Substitutions in an antibody Fv designed against 5-hydroxyisourate hydrolase

The binder covers a surface of bacterial 5-hydroxyisourate hydrolase made mostly of beta strands, with adjoining loops and a small contribution from a helix. Acidic and basic side chains are spread across this surface among nonpolar ones. The binder is an antibody Fv with a heavy chain (HC) and a light chain (LC), each numbered sequentially and not by an antibody scheme. All structures and binding outcomes described here are computed predictions, not measurements.

Target sequence: MAGITTHVLDTDRGRPAAGVRIDFSVLDNGQWRLIKSVVTNADGRTDGPLLPADKAETGQYQLEFHVDQYFQSRPGTSEADIFIDNPVVRFAVFDAKQHYHVPMLCAPSSFTTYRGS

Starting Fv sequence: VH: QVQLVQSGAEVKKPGSSVKVSCKASGYTFSLFSISWVRQAPGQGLEYLGIIDAIKGTTNYNEKFKGRVTITADKSTSTAYMELSSLRSEDTAVYYCARDGYVEVAGQGRLDVWGQGTMVTVSS VL: DVVMTQSPLSLPVTLGQPASISCRSSQSLRIGNLPDWLYWFQQRPGQSPRRLIYEASNRDSGVPDRFSGSGSGTDFTLKISRVEAEDVGVYYCMQSFTSPFTFGQGTKLEIK

Structure prediction before any mutation:
């Protein structure tokens, strides 16, 4: 069972967003401490969980999605149409035994995130 | 194949500056960071600093703050480290290394190193 | 700065015998069950450093399985189950928990 996972979808084009860097951090004593950075694969997913179930820990976490760089490099995208910078999603893990899936549905001008399953 | 290729050896006088280049190939340069580490002859490894190629942000070892400047050029996939006000104790091999991290593959966090650049500071 | 202390600094070993290198940090490199921010490197004579172990215990691709890392928090160990001639070199631990990243002093492994 994977502890923390994500998925990036390019909702502007209706397909996975490959090549998106994601920075994953934990809140430690008032400071965000980087655990790892990952890059989405061809399916818009990471090649493994951001945090496997046996490494799960309660706490405050954040994901920074580098979608600006993704849209800048996407063919047929005008830089002038890119409004969203790199979204930061902060969430709480209150039960380390549960699975937390945090998808990023993004377009140049908007994004949506939620706790999936 | 992932490679970091550094510029050639340099001999410098005290008080001058040196700029070492680190050209990356075989991966998407802009998605990672580049760290710089030095090693004086017969000595251990000493961290200088890092640049995040996406954000352009740097973090320096305070021991070298004010003398070290790290930059990156995404268009050429090249990072640079410049050390100013050189002293004889700055004589060392200077390494660049890929940083940042892709956990599943273990990529990043000094997983690939350049060949090193010897910088000799002598009068 | 986080101080990384290695022991021993010089490690003469007979071919085929095990070797063990200790690394101790001046503060914990761990938060709960999260991975430790601890790495091991090998530097063969005349070569650049090569990463062996990431996050205390994960062996890099292409690193022989005779290398293993263990420990957590402040105390870490690199073990070589059967030393081979190609293992001669200097071994370093490094922490990335707090900036600046810091290395241990190095452990020179030699064949006696």
């Amino acid at each position: 069972m994977a502890g923390i996972t994500t998925h990036v979808l390019d909702t502007d084009r209706g397909r996975p967003a490959a090549g998106v860097r994601i920075d994953f951090s934990v809140l430690d004593n008032g400071q965000w401490r980087l655990i790892k950075s990952v890059v989405t694969n061809a399916d818009g997913r990471t090649d493994g969980p951001l945090l496997p179930a046996d490494k799960a820990e309660t706490g405050q976490y954040q994901l920074e999605f580098h979608v600006d760089q993704y849209f800048q490099s996407r063919p047929g995208t005008s830089e002038a149409d890119i409004f969203i910078d790199n979204p930061v999603v902060r969430f709480a893990v209150f039960d380390a035994k549960q699975h937390y899936h945090v998808p990023m549905l993004c377009a140049p001008s908007s994004f949506t995130t939620y706790r999936g399953s | 194949q992932v490679q970091l290729v550094q510029s050639g050896a340099e001999v410098k006088k005290p008080g001058s500056s040196v700029k070492v280049s680190c050209k990356a190939s075989g991966y998407t340069f802009s998605l990672f960071s580049i760290s710089w580490v030095r090693q004086a002859p017969g000595q251990g490894l000493e961290y200088l600093g890092i640049i995040d190629a996406i954000k352009g942000t740097t973090n320096y070892n305070e021991k070298f703050k004010g003398r070290v400047t790290i930059t990156a050029d995404k268009s050429t996939s090249t990072a640079y480290m410049e050390l100013s006000s050189l002293r004889s104790e700055d004589t060392a091999v200077y390494y660049c290394a890929r940083d940042g991290y892709v956990e599943v593959a273990g990529q990043g966090r000094l997983d690939v190193w350049g060949q090193g650049t010897m910088v000799t500071v002598s009068s | 700065d986080v101080v990384m202390t290695q022991s021993p600094l010089s490690l003469p070993v007979t071919l085929g015998q095990p070797a063990s290198i200790s690394c101790r940090s001046s503060q914990s490199l761990r938060i709960g069950n999260l991975p430790d921010w601890l790495y091991w490197f090998q530097q063969r004579p005349g070569q650049s450093p090569r990463r062996l172990i990431y996050e205390a215990s994960n062996r890099d691709s292409g690193v022989p399985d005779r290398f293993s890392g263990s420990g957590s928090g402040t105390d870490f160990t690199l073990k070589i189950s059967r030393v081979e001639a190609e293992d001669v070199g200097v071994y370093y631990c490094m922490q990335s928990f707090t900036s600046p990243f810091t290395f241990g002093q190095g452990t020179k492994l030699e064949i006696k």

Each mutant is compared with the parent sequence, meaning the best design up to that point. The first combines Y to W at HC position 101 with F to Q at LC position 97. HC Y101 lies against target K36 and shares a backbone hydrogen bond with target S37, while LC F97 rests on target R33 and hydrogen bonds to it through its own backbone. Computed binding goes down sharply. The mutant cannot be placed reliably on the target, and the effects of the two substitutions cannot be separated.

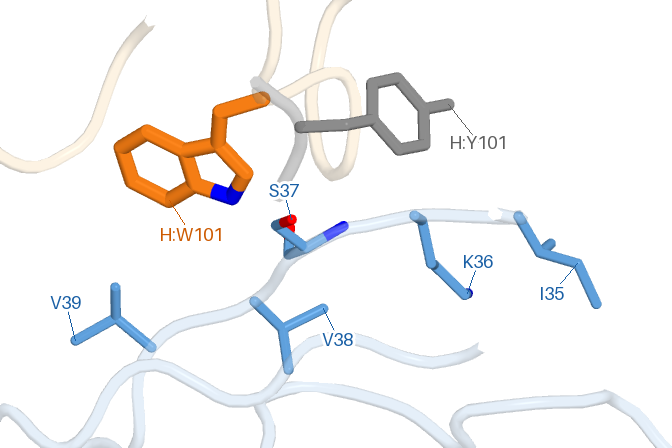
Y to W at HC position 101 beside target I35 to V39, with the old side chain gray, the new one orange and target residues blue. These views use one predicted model apiece and draw its polar contacts as dashes; the text goes by what most predictions agree on, which may be fewer bonds.

The same Y to W at HC position 101 is next paired with W to Y at LC position 37. LC W37 covers target R33, L34 and I35 and hydrogen bonds to the backbone of target L34. This mutant is predicted to bind more weakly. HC W101 now touches target S37, V38 and V39, but neighboring HC V102 loses its backbone bond to target S37. LC Y37 keeps the hydrogen bond without the packing, and nearby LC contacts shift. Either the smaller LC ring or the disturbed HC backbone could be responsible.

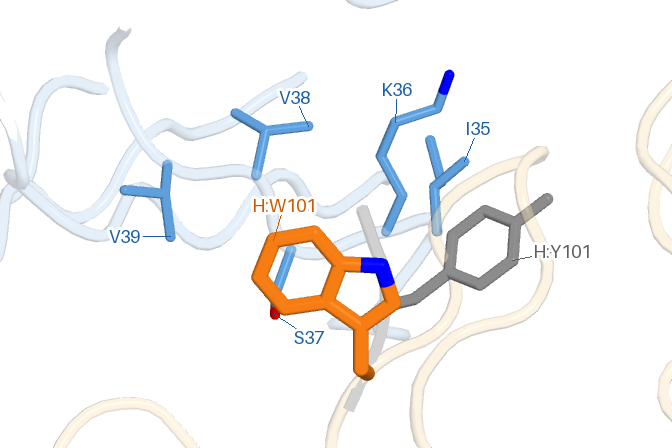
Y to W at HC position 101, shown with target I35, K36, S37, V38 and V39.

E to W at LC position 55 replaces a glutamate that only grazes target I35. The substitution is predicted to be very damaging. No dependable binding mode emerges, and so faint an original contact does not explain the loss, although the bulky indole may simply lack room.

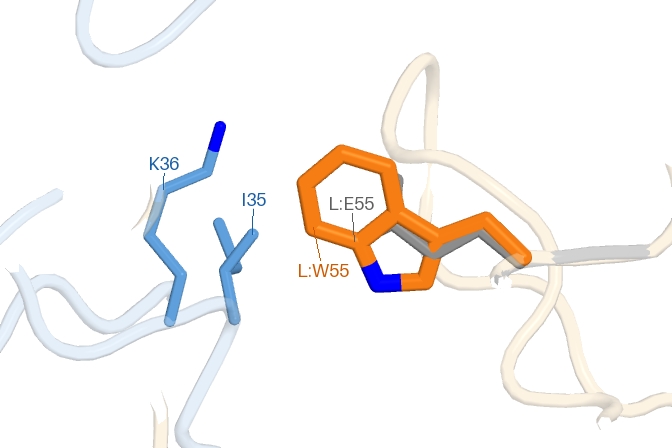
E to W at LC position 55, overlaid on the parent's pose near target I35 and K36.

In the second HC binding loop, I to E at position 54 accompanies K to Y at position 55. HC I54 sits against target R21, H66 and Q69. HC K55 forms salt bridges with target D23 and E64, touches target H66 and lies near the like charge of target R21. The pair is expected to hurt binding greatly, and the modelled placement is uncertain. Removing a positive charge and adding a negative one near two target carboxylates is a plausible cause.

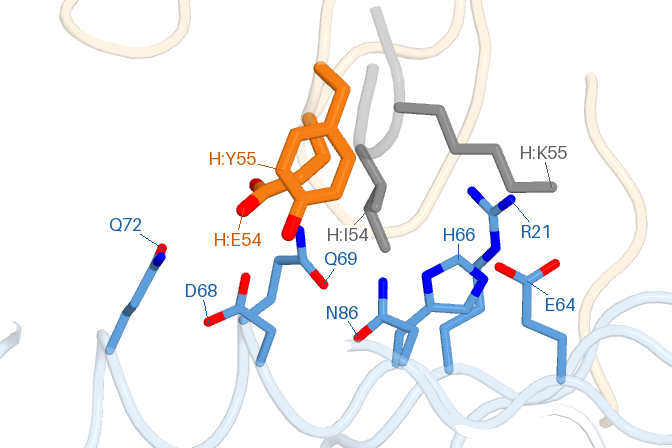
I to E at HC position 54 and K to Y at HC position 55, overlaid on the parent's pose near target R21, E64, H66 and Q69.

Another mutant carries N to Y at LC position 33 and P to Y at LC position 35. LC N33 contacts target K55 and uses its backbone to hydrogen bond with target E57, while LC P35 brushes target L51 and K55. Binding is predicted to be far weaker. No new contacts can be assigned with confidence, but adding two large rings while removing a proline may reshape the loop.

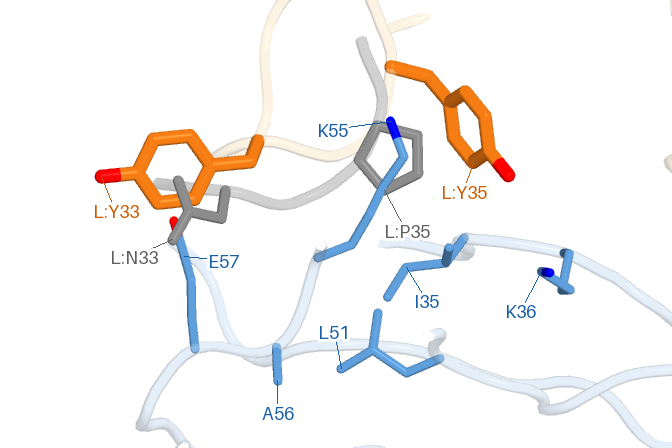
N to Y at LC position 33 and P to Y at LC position 35, near target L51, K55, A56 and E57.

K to T at HC position 55 changes only the lysine that bridges target D23 and E64. Computed binding goes down, and the complex has no well-defined arrangement. Threonine is short and neutral, so the likely cost is the salt bridges, which appear to outweigh any repulsion from target R21.

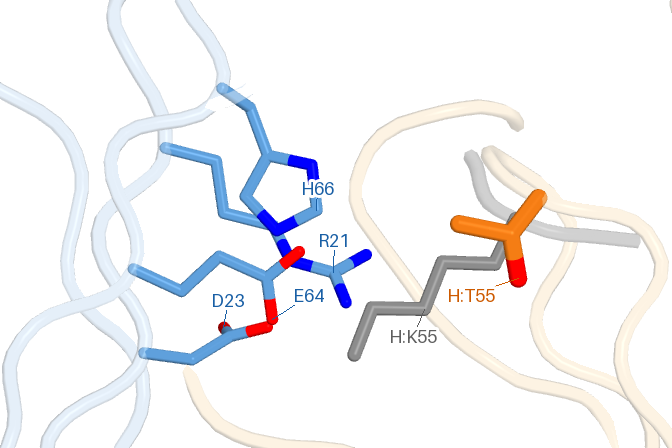
K to T at HC position 55, with target R21, D23, E64 and H66.

N to H at LC position 33 alters the asparagine that meets target K55 and E57. It is predicted to be tolerated, with essentially no change in binding, and the starting design remains the parent sequence. Histidine preserves both contacts and adds a side-chain hydrogen bond to target E57. That bond may gain little over the bonds both groups can make with water.

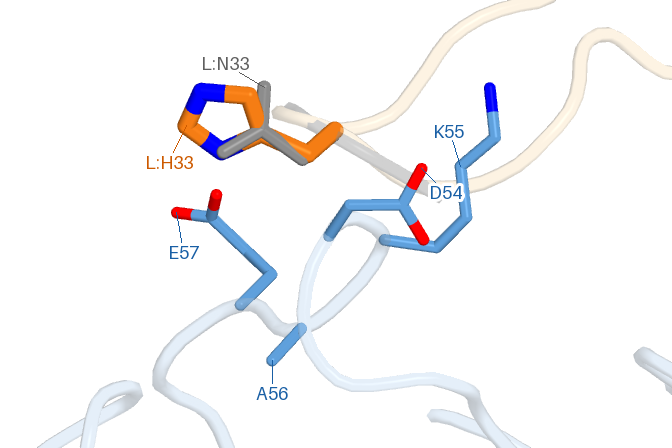
N to H at LC position 33, beside target D54, K55, A56 and E57.

G to A at LC position 32 comes with T to L at LC position 98. The original residues make only glancing contact with target E57 and R33, respectively. Together the substitutions are predicted to be highly damaging, leaving no trustworthy model of the interface. The contacts offer no explanation, though the glycine may permit a backbone turn that alanine disfavors.

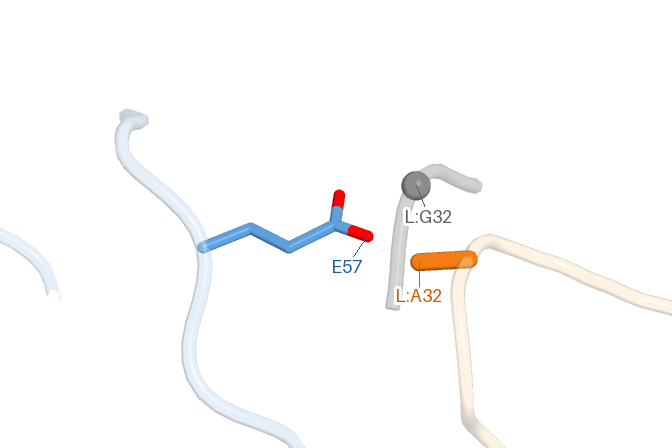
G to A at LC position 32, next to target E57.

K to R at HC position 55 exchanges the partner of target D23 and E64 for another basic residue. Computed binding falls steeply, and the Fv finds no reliable position. Positive charge alone therefore seems insufficient. Taken with the threonine and tyrosine mutants, this suggests that the site suits the reach and compact charged tip of lysine, whereas a broad guanidinium group may fit poorly beside target R21.

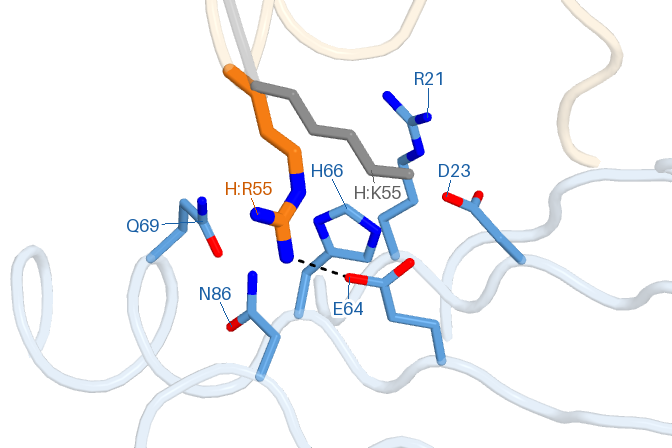
K to R at HC position 55, among target R21, D23, E64 and H66.

Y to P at HC position 101 replaces the tyrosine that leans on target K36 and bonds to the backbone of target S37. The mutant is predicted to bind more tightly and becomes the parent sequence. HC P101 gives up that hydrogen bond but nestles against target R21, S37, V38 and V39, while HC Q107 takes over contact with target K36. Tryptophan reaches much of the same strand in an earlier double mutant, so the benefit may owe more to proline's compactness or its stiffening of the loop.

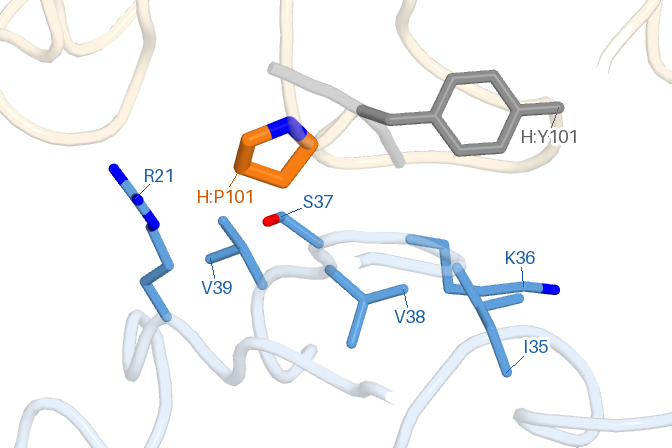
Y to P at HC position 101, with target R21 and I35 to V39.

On this background, I to P at LC position 31 changes a residue that rests against target D28. The substitution is expected to hurt badly and is not kept. Its contacts are uncertain, but proline may force a backbone shape that misplaces the rest of this loop, which supplies much of the LC interface.

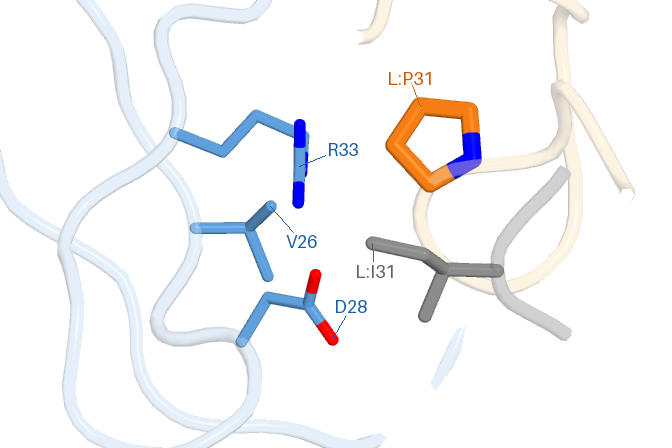
I to P at LC position 31, overlaid on the parent's pose near target V26, D28 and R33.

S to P at HC position 30 is combined with L to H at HC position 31. In the parent sequence, HC S30 hydrogen bonds to target Q69 and HC L31 touches target V39. The mutant is predicted to bind much more weakly and has no settled placement. Loss of the serine hydroxyl, a constrained backbone or a polar ring against the target valine could each contribute.

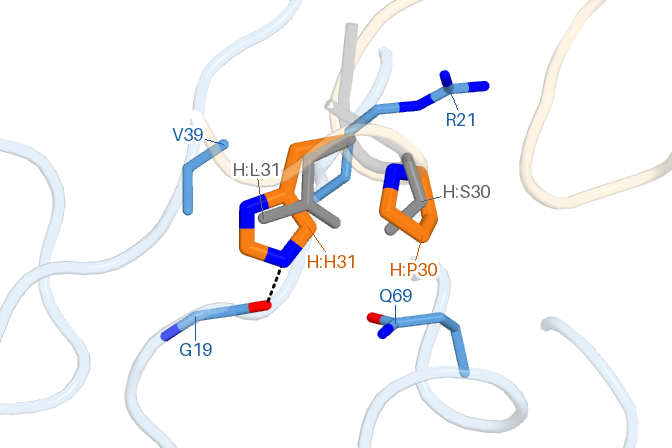
S to P at HC position 30 and L to H at HC position 31, with target G19, R21, V39 and Q69.

I to L at HC position 54 is paired with E to G at HC position 103. HC I54 contacts target R21, H66 and Q69, and HC E103 just reaches target D47. Computed binding goes up, and both substitutions join HC P101 in the parent sequence. The new residues keep the same partners, while HC L31 gains contact with target Q69 and HC Q107 leaves target K36. Leucine may fit better, or removing an acid near target D47 may ease repulsion, but neither change is tested alone.

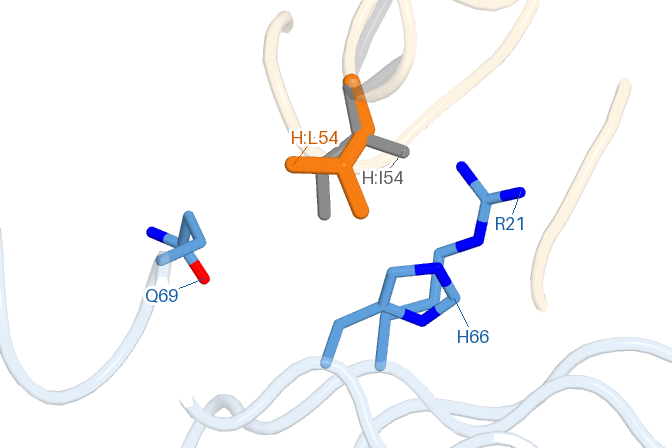
I to L at HC position 54, against target R21, H66 and Q69.

A to V at HC position 53 accompanies R to Y at HC position 109. HC A53 has no consistent target contact, and HC R109 only skims target L34. The pair is predicted to be advantageous and is carried forward. HC V53 and Y109 engage the target no more than their predecessors, and LC L34 loses contact with target I35, so the contacts do not account for the gain. An indirect effect on loop shape is possible.

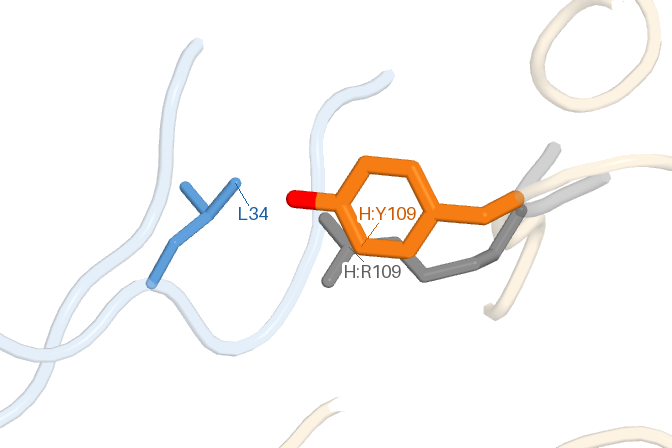
R to Y at HC position 109, near target L34.

This mutant is the best design overall. It carries HC V53, L54, P101, G103 and Y109 with an unchanged LC. It is predicted to bind far more tightly than the starting design, although its interface is modelled with only moderate confidence.

Final Fv sequence: VH: QVQLVQSGAEVKKPGSSVKVSCKASGYTFSLFSISWVRQAPGQGLEYLGIIDVLKGTTNYNEKFKGRVTITADKSTSTAYMELSSLRSEDTAVYYCARDGPVGVAGQGYLDVWGQGTMVTVSS VL: DVVMTQSPLSLPVTLGQPASISCRSSQSLRIGNLPDWLYWFQQRPGQSPRRLIYEASNRDSGVPDRFSGSGSGTDFTLKISRVEAEDVGVYYCMQSFTSPFTFGQGTKLEIK

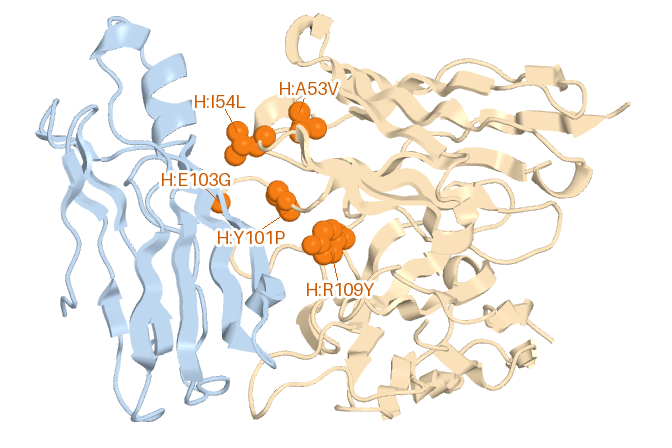
The whole final complex, with the target pale blue, the binder pale orange and side chains that differ from the start as orange spheres.

The predictions favor a binder that matches the charged patch of target R21, D23 and E64. An acid at HC 52 pairs with the arginine, and lysine at HC 55 pairs with the two carboxylates. Aliphatic side chains flank them, with HC L54 against target R21, H66 and Q69, and HC L31 against target V39. On the other chain, aromatic LC W37 and F97 cover target R33, and LC W37 also reaches target I35. Nonpolar LC L34 meets target V26, L51 and Y61, supported by LC I31 and P35, while LC 33 accepts asparagine or histidine beside target E57.

The predictions also favor proline at HC 101, although it is not among the main contacts of the final model, and they support the other retained HC substitutions only as pairs. They disfavor replacing HC K55, even with arginine, and placing proline at LC 31 or tryptophan at LC 55. Less directly, the double mutants argue against disturbing HC S30 and L31, the LC aromatics, or the glycine and proline of the first LC loop.